Engineer: The target is ferrous iron transport protein A from Blautia: MEEKMSLTPLFTLSPDESGIVKTIQTDNASPAQQQTIKRLMDLGLIENTKVICVGVSAFGSPRAFLIRGAVLALRKEEASLILVEKIKNKSVL

The starting antibody Fv, numbered sequentially along each chain, is: VH: QVQLQQSGPRLVRPSQTLSLTCAISGDSITSTTAFWSWIRQSPSRGLEWLGRTFSVGAWFNYYAVSVKSRITVNPDTSRNQFTLQLNSVTPEDTALYYCAREVFPDYLSSYFDYWGQGTLVTVSS VL: QSALTQPASVSGSPGQSITISCTGTSSNLGKRNPVSWYQQHPDKAPKVLLYDNSKRASGVSSRFSGSKSGNTASLTISGLQAEDQADYHCSSFLSVRRRVFGGGTKLTVL

Computed backbone of the complex, before any changes:
């Protein structure tokens, strides 16, 4: 019996929140979404990749994510295609 | 060969603004693989990270809590440089100021791989 | 007062090994707080030695090694040489908004 995982869209991560990529939404994807998924995978957003949100712009445009040593800006529609398992952090800010 | 060259005044009066510039050669301030930081060093506090800036289409800045009400880090893409402005300085801001490139080769295991030469700023009447 | 505790000084003789400790708490030097180490000679900018607790930066001698156990990171210098006499600083990454340093350790080579 596999343990049930709580997954959240990548876009919901706030600065300093991190996760591990678990699912990239490909089912029922439109042709435009399929192209977006391929581009994200080419940028390194693949299963088991660690990601952390490093910024949110003032007008709610893209969020910035640190992925495989580079920072990428993803819009809501792009970051919503990626489901992550959020990493719990015990650090006090 | 990345090099960071600092410039700016070495003496600042209390209550005024400390302003330093860091010019980058051998890399771009808009690099998506680097953050650009200011760090200072004093006998009483040692090394102290002050803040960072980085670009991924838009500019993001993060500042240390101890200075966040007084600090601004300003990128200048056309000159490939970034500045530190620290307002309302007191003698406790007397320190050796460094700019540094901060890289993160794996999951936030970041470090400062290139440093400017340092600028000793004295805050005194 | 530094967020991370380092001994103020350590000493060793040429050829010996020495270890410099850097101790914090679970909130600033824990499992998810990677540590980097810097060497600083008098009147020079710091130079990175190690990152991610134990990985050597480009061009750094294999005489420098690092480890982390619990809330303590360690820098070990083997085959001590006169040019190793310097200040050594640890740093811990807490978040995109926070980075802290140890107070520094003066290494004297006798």
């Amino acid at each position: 019996m596999e343990e049930k995982m709580s997954l959240t869209p990548l876009f919901t991560l706030s600065p300093d929140e991190s996760g591990i990529v678990k699912t990239i939404q490909t089912d029922n994807a439109s042709p435009a979404q399929q192209q977006t998924i391929k581009r994200l995978m080419d940028l390194g957003l693949i299963e088991n990749t660690k990601v952390i949100c490093v910024g949110v712009s003032a007008f709610g445009s893209p969020r910035a994510f640190l992925i495989r040593g580079a920072v990428l800006a993803l819009r809501k529609e792009e970051a919503s295609l990626i489901l992550v398992e959020k990493i719990k952090n015990k650090s006090v800010l | 060969q990345v090099q960071l060259q600092q410039s700016g005044p070495r003496l600042v009066r209390p209550s005024q603004t400390l302003s330093l510039t860091c010019a980058i050669s051998g890399d771009s301030i808009t690099s998506t693989t680097a953050f650009w930081s200011w760090i200072r060093q004093s006998p009483s506090r040692g090394l102290e990270w002050l803040g960072r800036t980085f670009s991924v289409g838009a500019w993001f800045n993060y500042y240390a809590v101890s200075v966040k009400s007084r600090i601004t880090v300003n990128p200048d893409t056309s000159r490939n440089q970034f500045t530190l402005q620290l307002n309302s300085v007191t003698p406790e801001d007397t320190a050796l100021y460094y700019c540094a490139r901060e890289v993160f080769p794996d999951y936030l295991s970041s470090y400062f791989d290139y440093w400017g030469q340092g600028t000793l700023v004295t805050v005194s009447s | 007062q530094s967020a991370l505790t380092q001994p103020a000084s350590v000493s060793g003789s040429p050829g010996q090994s020495i270890t410099i400790s850097c101790t914090g708490t679970s909130s600033n030097l824990g499992k998810r707080n990677p540590v980097s180490w810097y060497q600083q000679h008098p009147d020079k900018a710091p130079k990175v030695l190690l990152y991610d607790n134990s990985k050597r930066a480009s061009g750094v001698s294999s005489r420098f090694s690092g480890s982390k156990s619990g809330n303590t990171a360690s820098l070990t210098i083997s085959g001590l040489q006169a040019e190793d006499q310097a200040d050594y600083h640890c740093s811990s990454f807490l978040s995109v908004r926070r980075r802290v340093f140890g107070g520094g350790t003066k290494l004297t080579v006798l």

Analyst: Every structure and binding outcome discussed here is a computational prediction, not a measurement.

Engineer: With H: and L: marking the heavy and light chains, and target residues unprefixed, the first design makes H:V56W, H:F104Y, H:Y107Q and L:S27T. What happens?

Analyst: Originally H:V56 rests on V71, L72 and A73, H:F104 covers L66 and G69 to V71, H:Y107 meets K50 and hydrogen-bonds to S18, and L:S27 grazes S91. The design is far inferior by the score. No reliable pose emerges, so contacts cannot explain why.

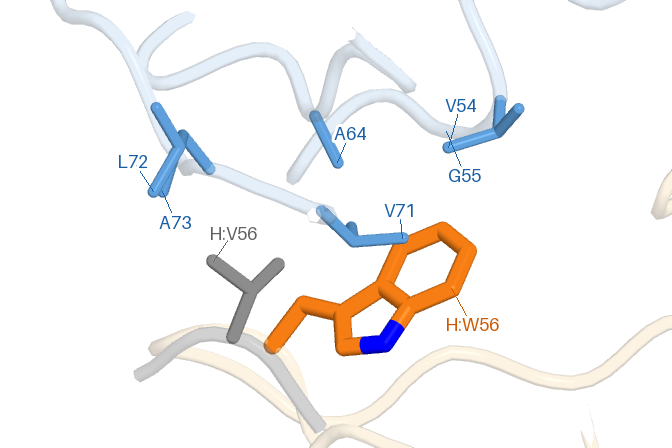
H:V56W near V71, L72 and A73, with the old side chain gray, the new one orange and target residues blue. These views use one predicted model apiece and draw its polar contacts as dashes; only those that persist from model to model count as bonds in the text.

Engineer: What about H:L108P, replacing a CDR-H3 leucine that lies against I52?

Analyst: It is predicted to improve binding and becomes the current lead. Proline makes no steady contact, but the pose shifts: H:F54 gains A64, H:F60 gains S57 and H:Y62 gains G55, while H:F104 leaves G69 to V71. A stiffer loop may seat the aromatic residues around CDR-H2 better.

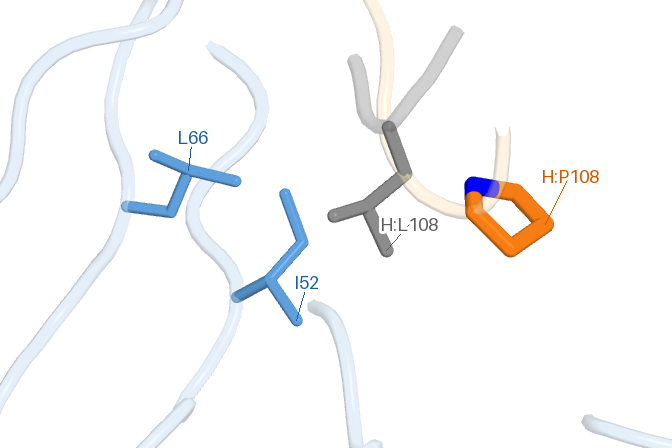
H:L108P beside target I52 and L66.

Engineer: And adding H:T32A, H:F54L, H:V56N and L:R32K?

Analyst: H:T32 shares a backbone hydrogen bond with V71, H:F54 touches V54, A64 and V71, H:V56 covers V71 to A73, and L:R32 meets N89. This set is predicted to impair binding greatly. The backbone bond survives, but leucine keeps only V71, asparagine trades packing for a hydrogen bond to V71's backbone, and lysine only brushes N89. Lost hydrophobic coverage is a plausible cause, though no change is isolated.

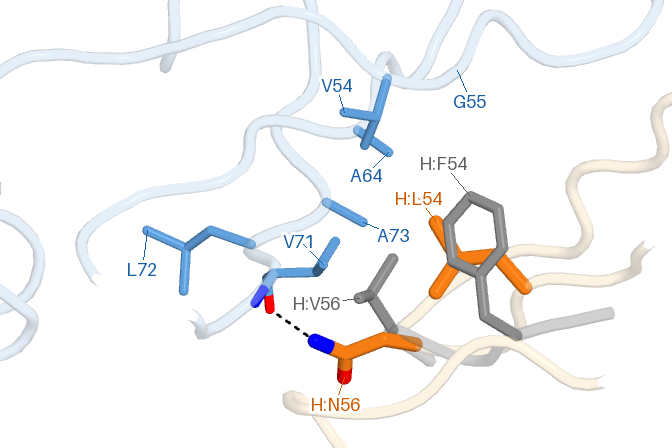
H:V56N and H:F54L near target V54, A64 and V71 to A73.

Engineer: How does L:R97K fare?

Analyst: This CDR-L3 arginine forms a salt bridge with D16 in the starting design but has no lasting contact in the current lead. Predicted binding is about the same, so arginine stays. Lysine keeps the charge and likewise finds no partner.

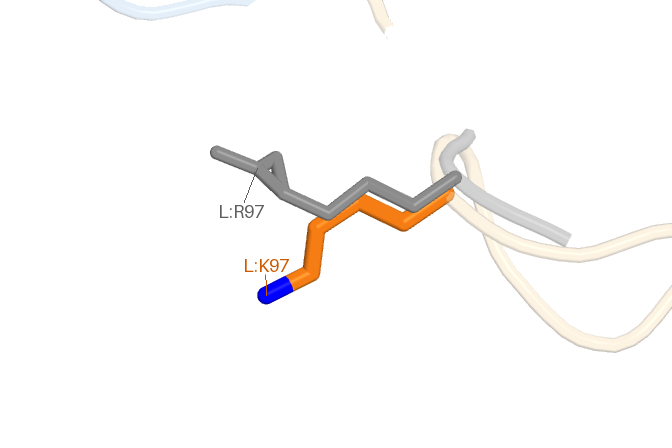
L:R97K, with no target residue close enough to draw.

Engineer: Next come H:T33S, L:N28D, L:R32Y and L:F93P.

Analyst: H:T33 touches A70, L:R32 meets N89, L:F93 grazes D16, and L:N28 has no steady contact. By the score, the design is inferior. Tyrosine keeps N89, but serine only skims G69 and A70, and proline misses D16. H:F104 returns to G69 through V71, while H:Y107 loses D16 and H:D106 loses its salt bridge with K50. Together the changes may partly undo the earlier shift.

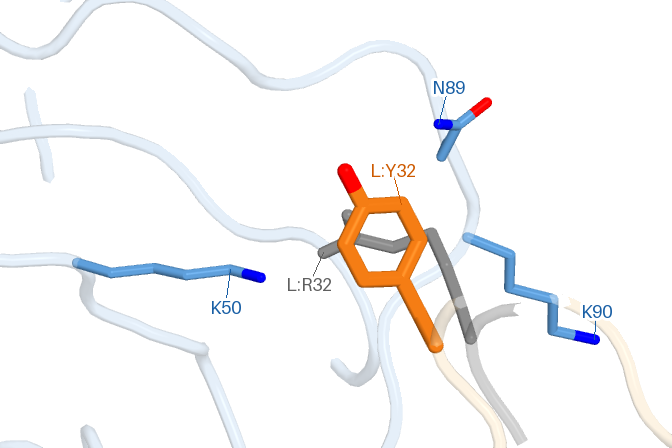
L:R32Y near K50, N89 and K90, with the old binder laid onto the new pose.

Engineer: What if L:R97, still without a steady partner, takes the change L:R97L?

Analyst: That is predicted to impair binding severely. Leucine touches D16 and V54 and makes a backbone hydrogen bond to D16, yet H:F104, H:D106 and H:Y107 rearrange their contacts as in the previous design. Unlike lysine, a hydrophobic side chain may draw this loop onto the target at the expense of CDR-H3.

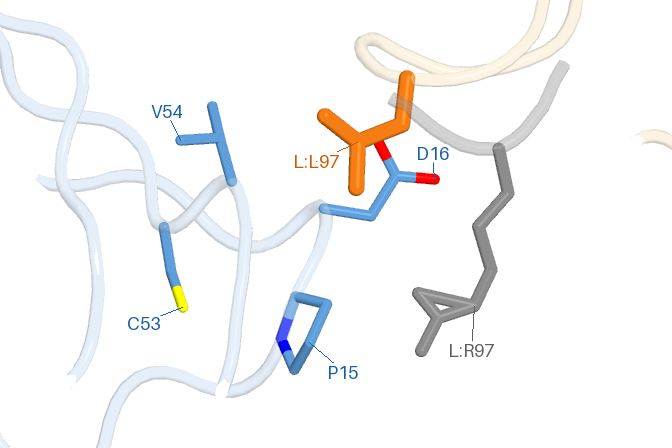
L:R97L near P15, D16 and V54, with the old binder laid onto the new pose.

Engineer: How does a design combining H:F35H, H:F54P, H:Y107H and L:F93H compare with the current lead?

Analyst: H:F35 touches V71, H:F54 covers V54, A64 and V71, and L:F93 grazes D16. H:Y107 rests on I52 and L66, with a hydrogen bond to D16 and a backbone hydrogen bond to K50. The design is far inferior by the score, with no dependable pose. Replacing four large hydrophobic rings probably removes too much packing.

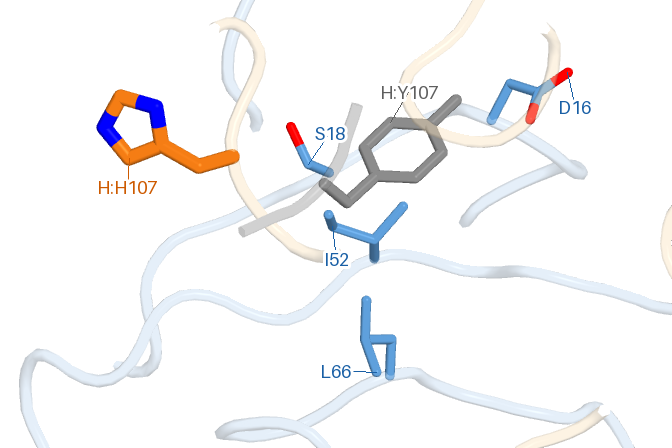
H:Y107H near D16, S18, I52 and L66.

Engineer: H:W59T replaces a CDR-H2 tryptophan with no stable target contact. How does it fare?

Analyst: The design is superior by the score, so H:W59T joins H:L108P in the current lead. Threonine also makes no lasting contact. Neighboring H:A58 gains P62, while H:V56 loses L72 and A73 and H:D106 loses its salt bridge with K50. The contacts do not clearly explain the gain, though less bulk may let the loop settle.

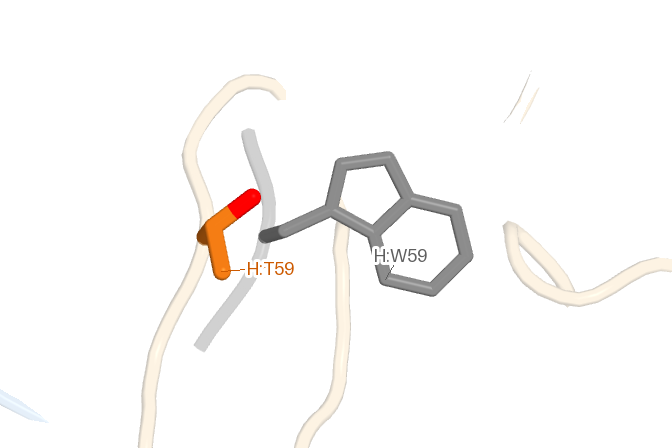
H:W59T, with no target residue close enough to draw.

Engineer: What about L:P34Y, at a CDR-L1 position with no steady contact?

Analyst: Predicted binding is essentially unchanged, and proline stays. Tyrosine does not engage the target either.

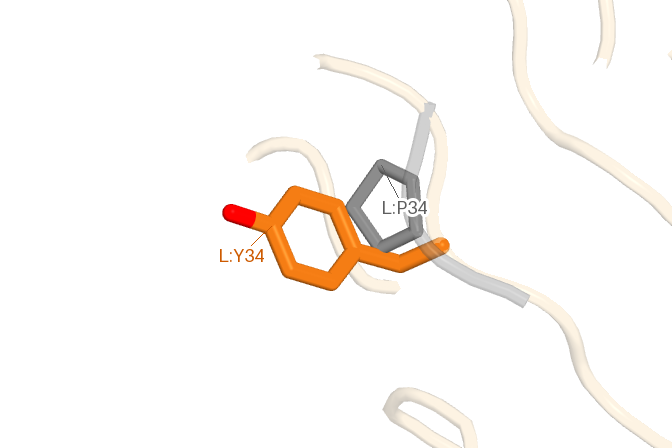
L:P34Y, with no target residue in drawing range.

Engineer: And L:R97K on this lead, where arginine still lacks a partner?

Analyst: It is level by the score and is not kept. Lysine again makes no lasting contact.

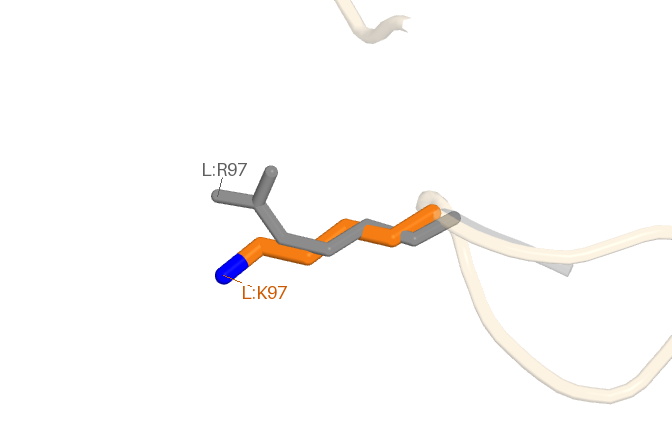
L:R97K, with no target residue near enough to show.

Engineer: How about H:F60E, H:Y107M, L:R32Y and L:V96N?

Analyst: H:F60 spans G55 to S57, P62 to A64, and A73. H:Y107 touches D16, I52 and L66, L:R32 meets N89 and S91, and L:V96 contacts D16 and V54. The changes are predicted to impair binding sharply, leaving no trustworthy pose. Putting charged or polar groups at packing positions may be responsible.

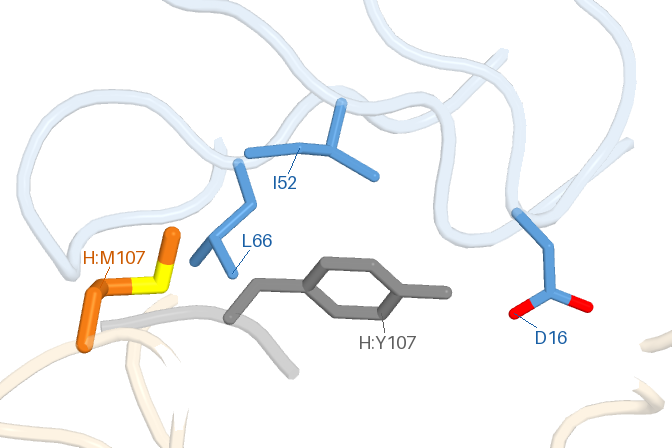
H:Y107M near D16, I52 and L66, with the variant laid onto the earlier pose.

Engineer: H:S55Y, H:G57M, L:K31G and L:R99W all replace residues without steady target contacts. What is the result?

Analyst: The design is superior by the score, and all four enter the current lead. Only methionine engages the target, reaching P62, A73 and R75, while H:V56 regains A73 and H:F104 regains V71. Methionine's flexible nonpolar chain plausibly extends the interface, but it cannot be credited alone.

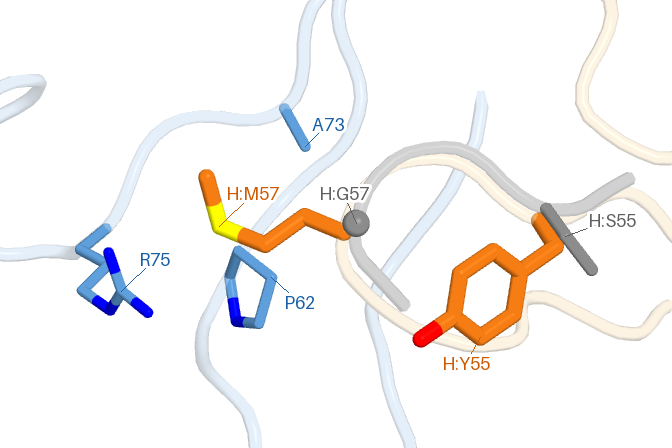
H:G57M and H:S55Y with target P62, A73 and R75.

Engineer: H:F60 now covers G55 to S57 and P62 to A64. What does H:F60L do?

Analyst: It is predicted to impair binding greatly. Leucine retains only G55, V56 and A64. Hydrophobicity alone seems insufficient, since the broad ring reaches further along both stretches.

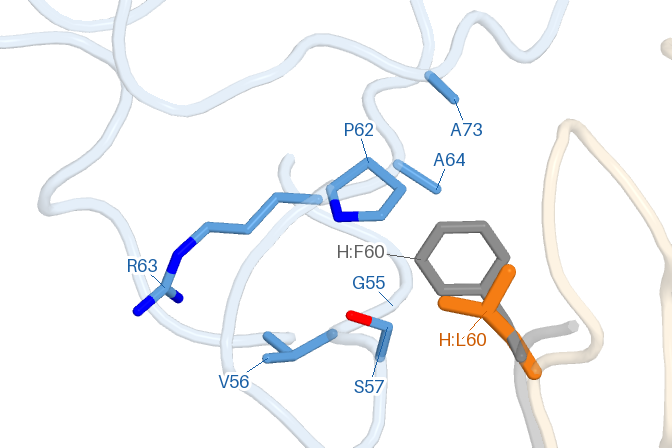
H:F60L among G55 to S57, P62 to A64, and A73.

Engineer: And L:R98N, at a CDR-L3 arginine with no stable contact?

Analyst: The designs are comparable by the score, so the lead stands. Asparagine is also unengaged, suggesting this charge matters little.

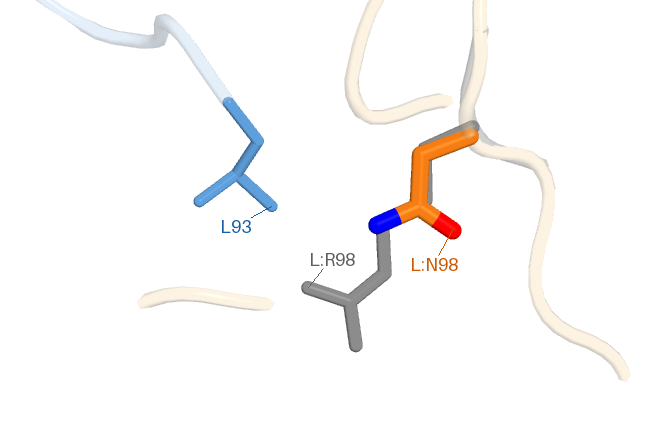
L:R98N near target L93.

Engineer: What about H:F60Q, replacing the ring that spans those two stretches?

Analyst: That is far inferior by the score. Glutamine merely brushes V54 and G55, and the pose shifts. H:F54 loses A64, H:M57 loses R75 and H:A58 loses P62, despite gains by H:Y62 and H:F104. The ring probably anchors the whole loop.

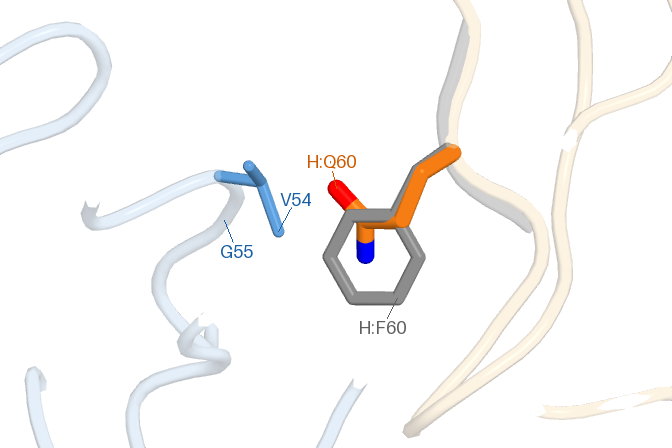
H:F60Q near V54 and G55, with the old binder laid onto the new pose.

Engineer: How do H:T32L, H:F54L, H:F60R and L:R32Q fare together?

Analyst: H:T32 bonds to V71's backbone, H:F54 covers V54, A64 and V71, H:F60 holds the same stretches, and L:R32 skims N89 and S91. The combination is predicted to impair binding strongly. In a shifted pose the backbone bond persists, but H:L54 keeps only V54 and glutamine disengages. Arginine moves to P15 and V54, forming a salt bridge with D16 that apparently cannot offset the lost aromatic packing.

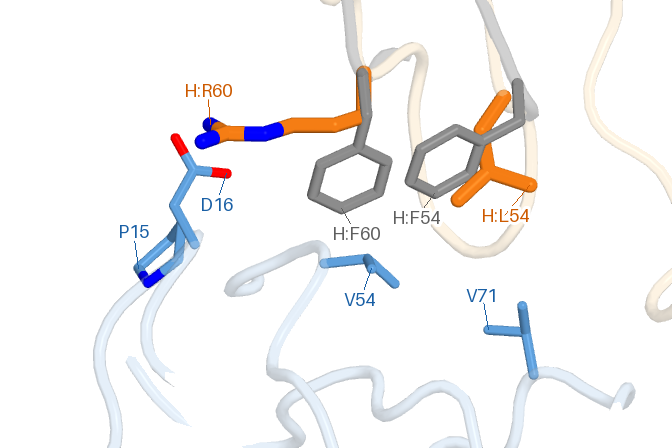
H:F60R and H:F54L near P15, D16, V54 and V71, with the old binder laid onto the new pose.

Engineer: And L:R98Y, at that unengaged CDR-L3 arginine?

Analyst: Predicted binding hardly moves, and arginine stays. H:V56 picks up L72, but tyrosine finds no steady partner, which may explain the tolerance here.

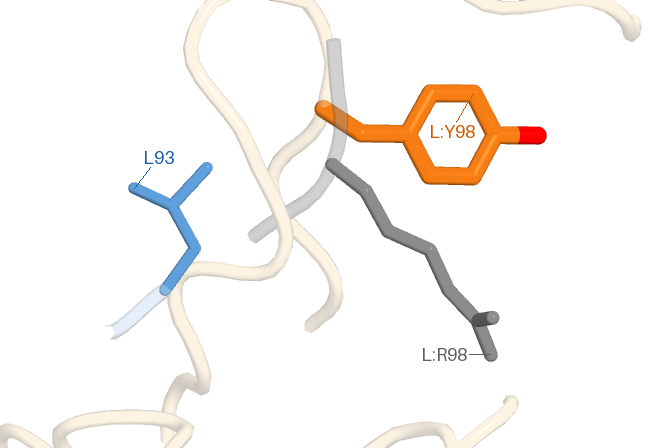
L:R98Y near target L93.

Engineer: Which design is best overall?

Analyst: The one carrying H:S55Y, H:G57M, H:W59T, H:L108P, L:K31G and L:R99W has a confidently predicted interface and is far superior to the start by the score: VH: QVQLQQSGPRLVRPSQTLSLTCAISGDSITSTTAFWSWIRQSPSRGLEWLGRTFYVMATFNYYAVSVKSRITVNPDTSRNQFTLQLNSVTPEDTALYYCAREVFPDYPSSYFDYWGQGTLVTVSS VL: QSALTQPASVSGSPGQSITISCTGTSSNLGGRNPVSWYQQHPDKAPKVLLYDNSKRASGVSSRFSGSKSGNTASLTISGLQAEDQADYHCSSFLSVRRWVFGGGTKLTVL

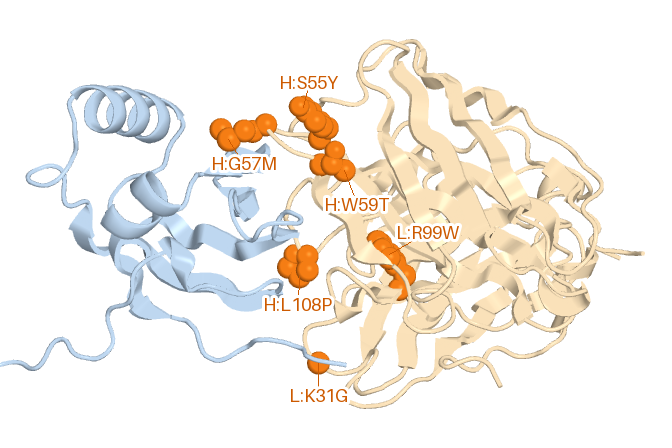
The final complex, with the target pale blue, the binder pale orange and side chains that differ from the start as orange spheres.

Engineer: What does this target want from a binder?

Analyst: The predictions favor aromatic and nonpolar side chains over the target's strands. The clearest case is phenylalanine at H:60, spanning G55 to S57 and P62 to A64. H:F35, H:F54, H:V56, H:F104 and H:Y107 cover I52, V54, L66 and V71, though they are changed only in groups. H:Y62 hydrogen-bonds to V56's backbone, and the backbones of H:T32 and L:V96 bond to V71 and D16.

The predictions also favor proline at H:108, threonine at H:59 and, within its group of changes, methionine at H:57. They argue against shrinking H:F60 or making it polar, replacing several interface rings at once, and putting leucine at L:97, where arginine or lysine is tolerated.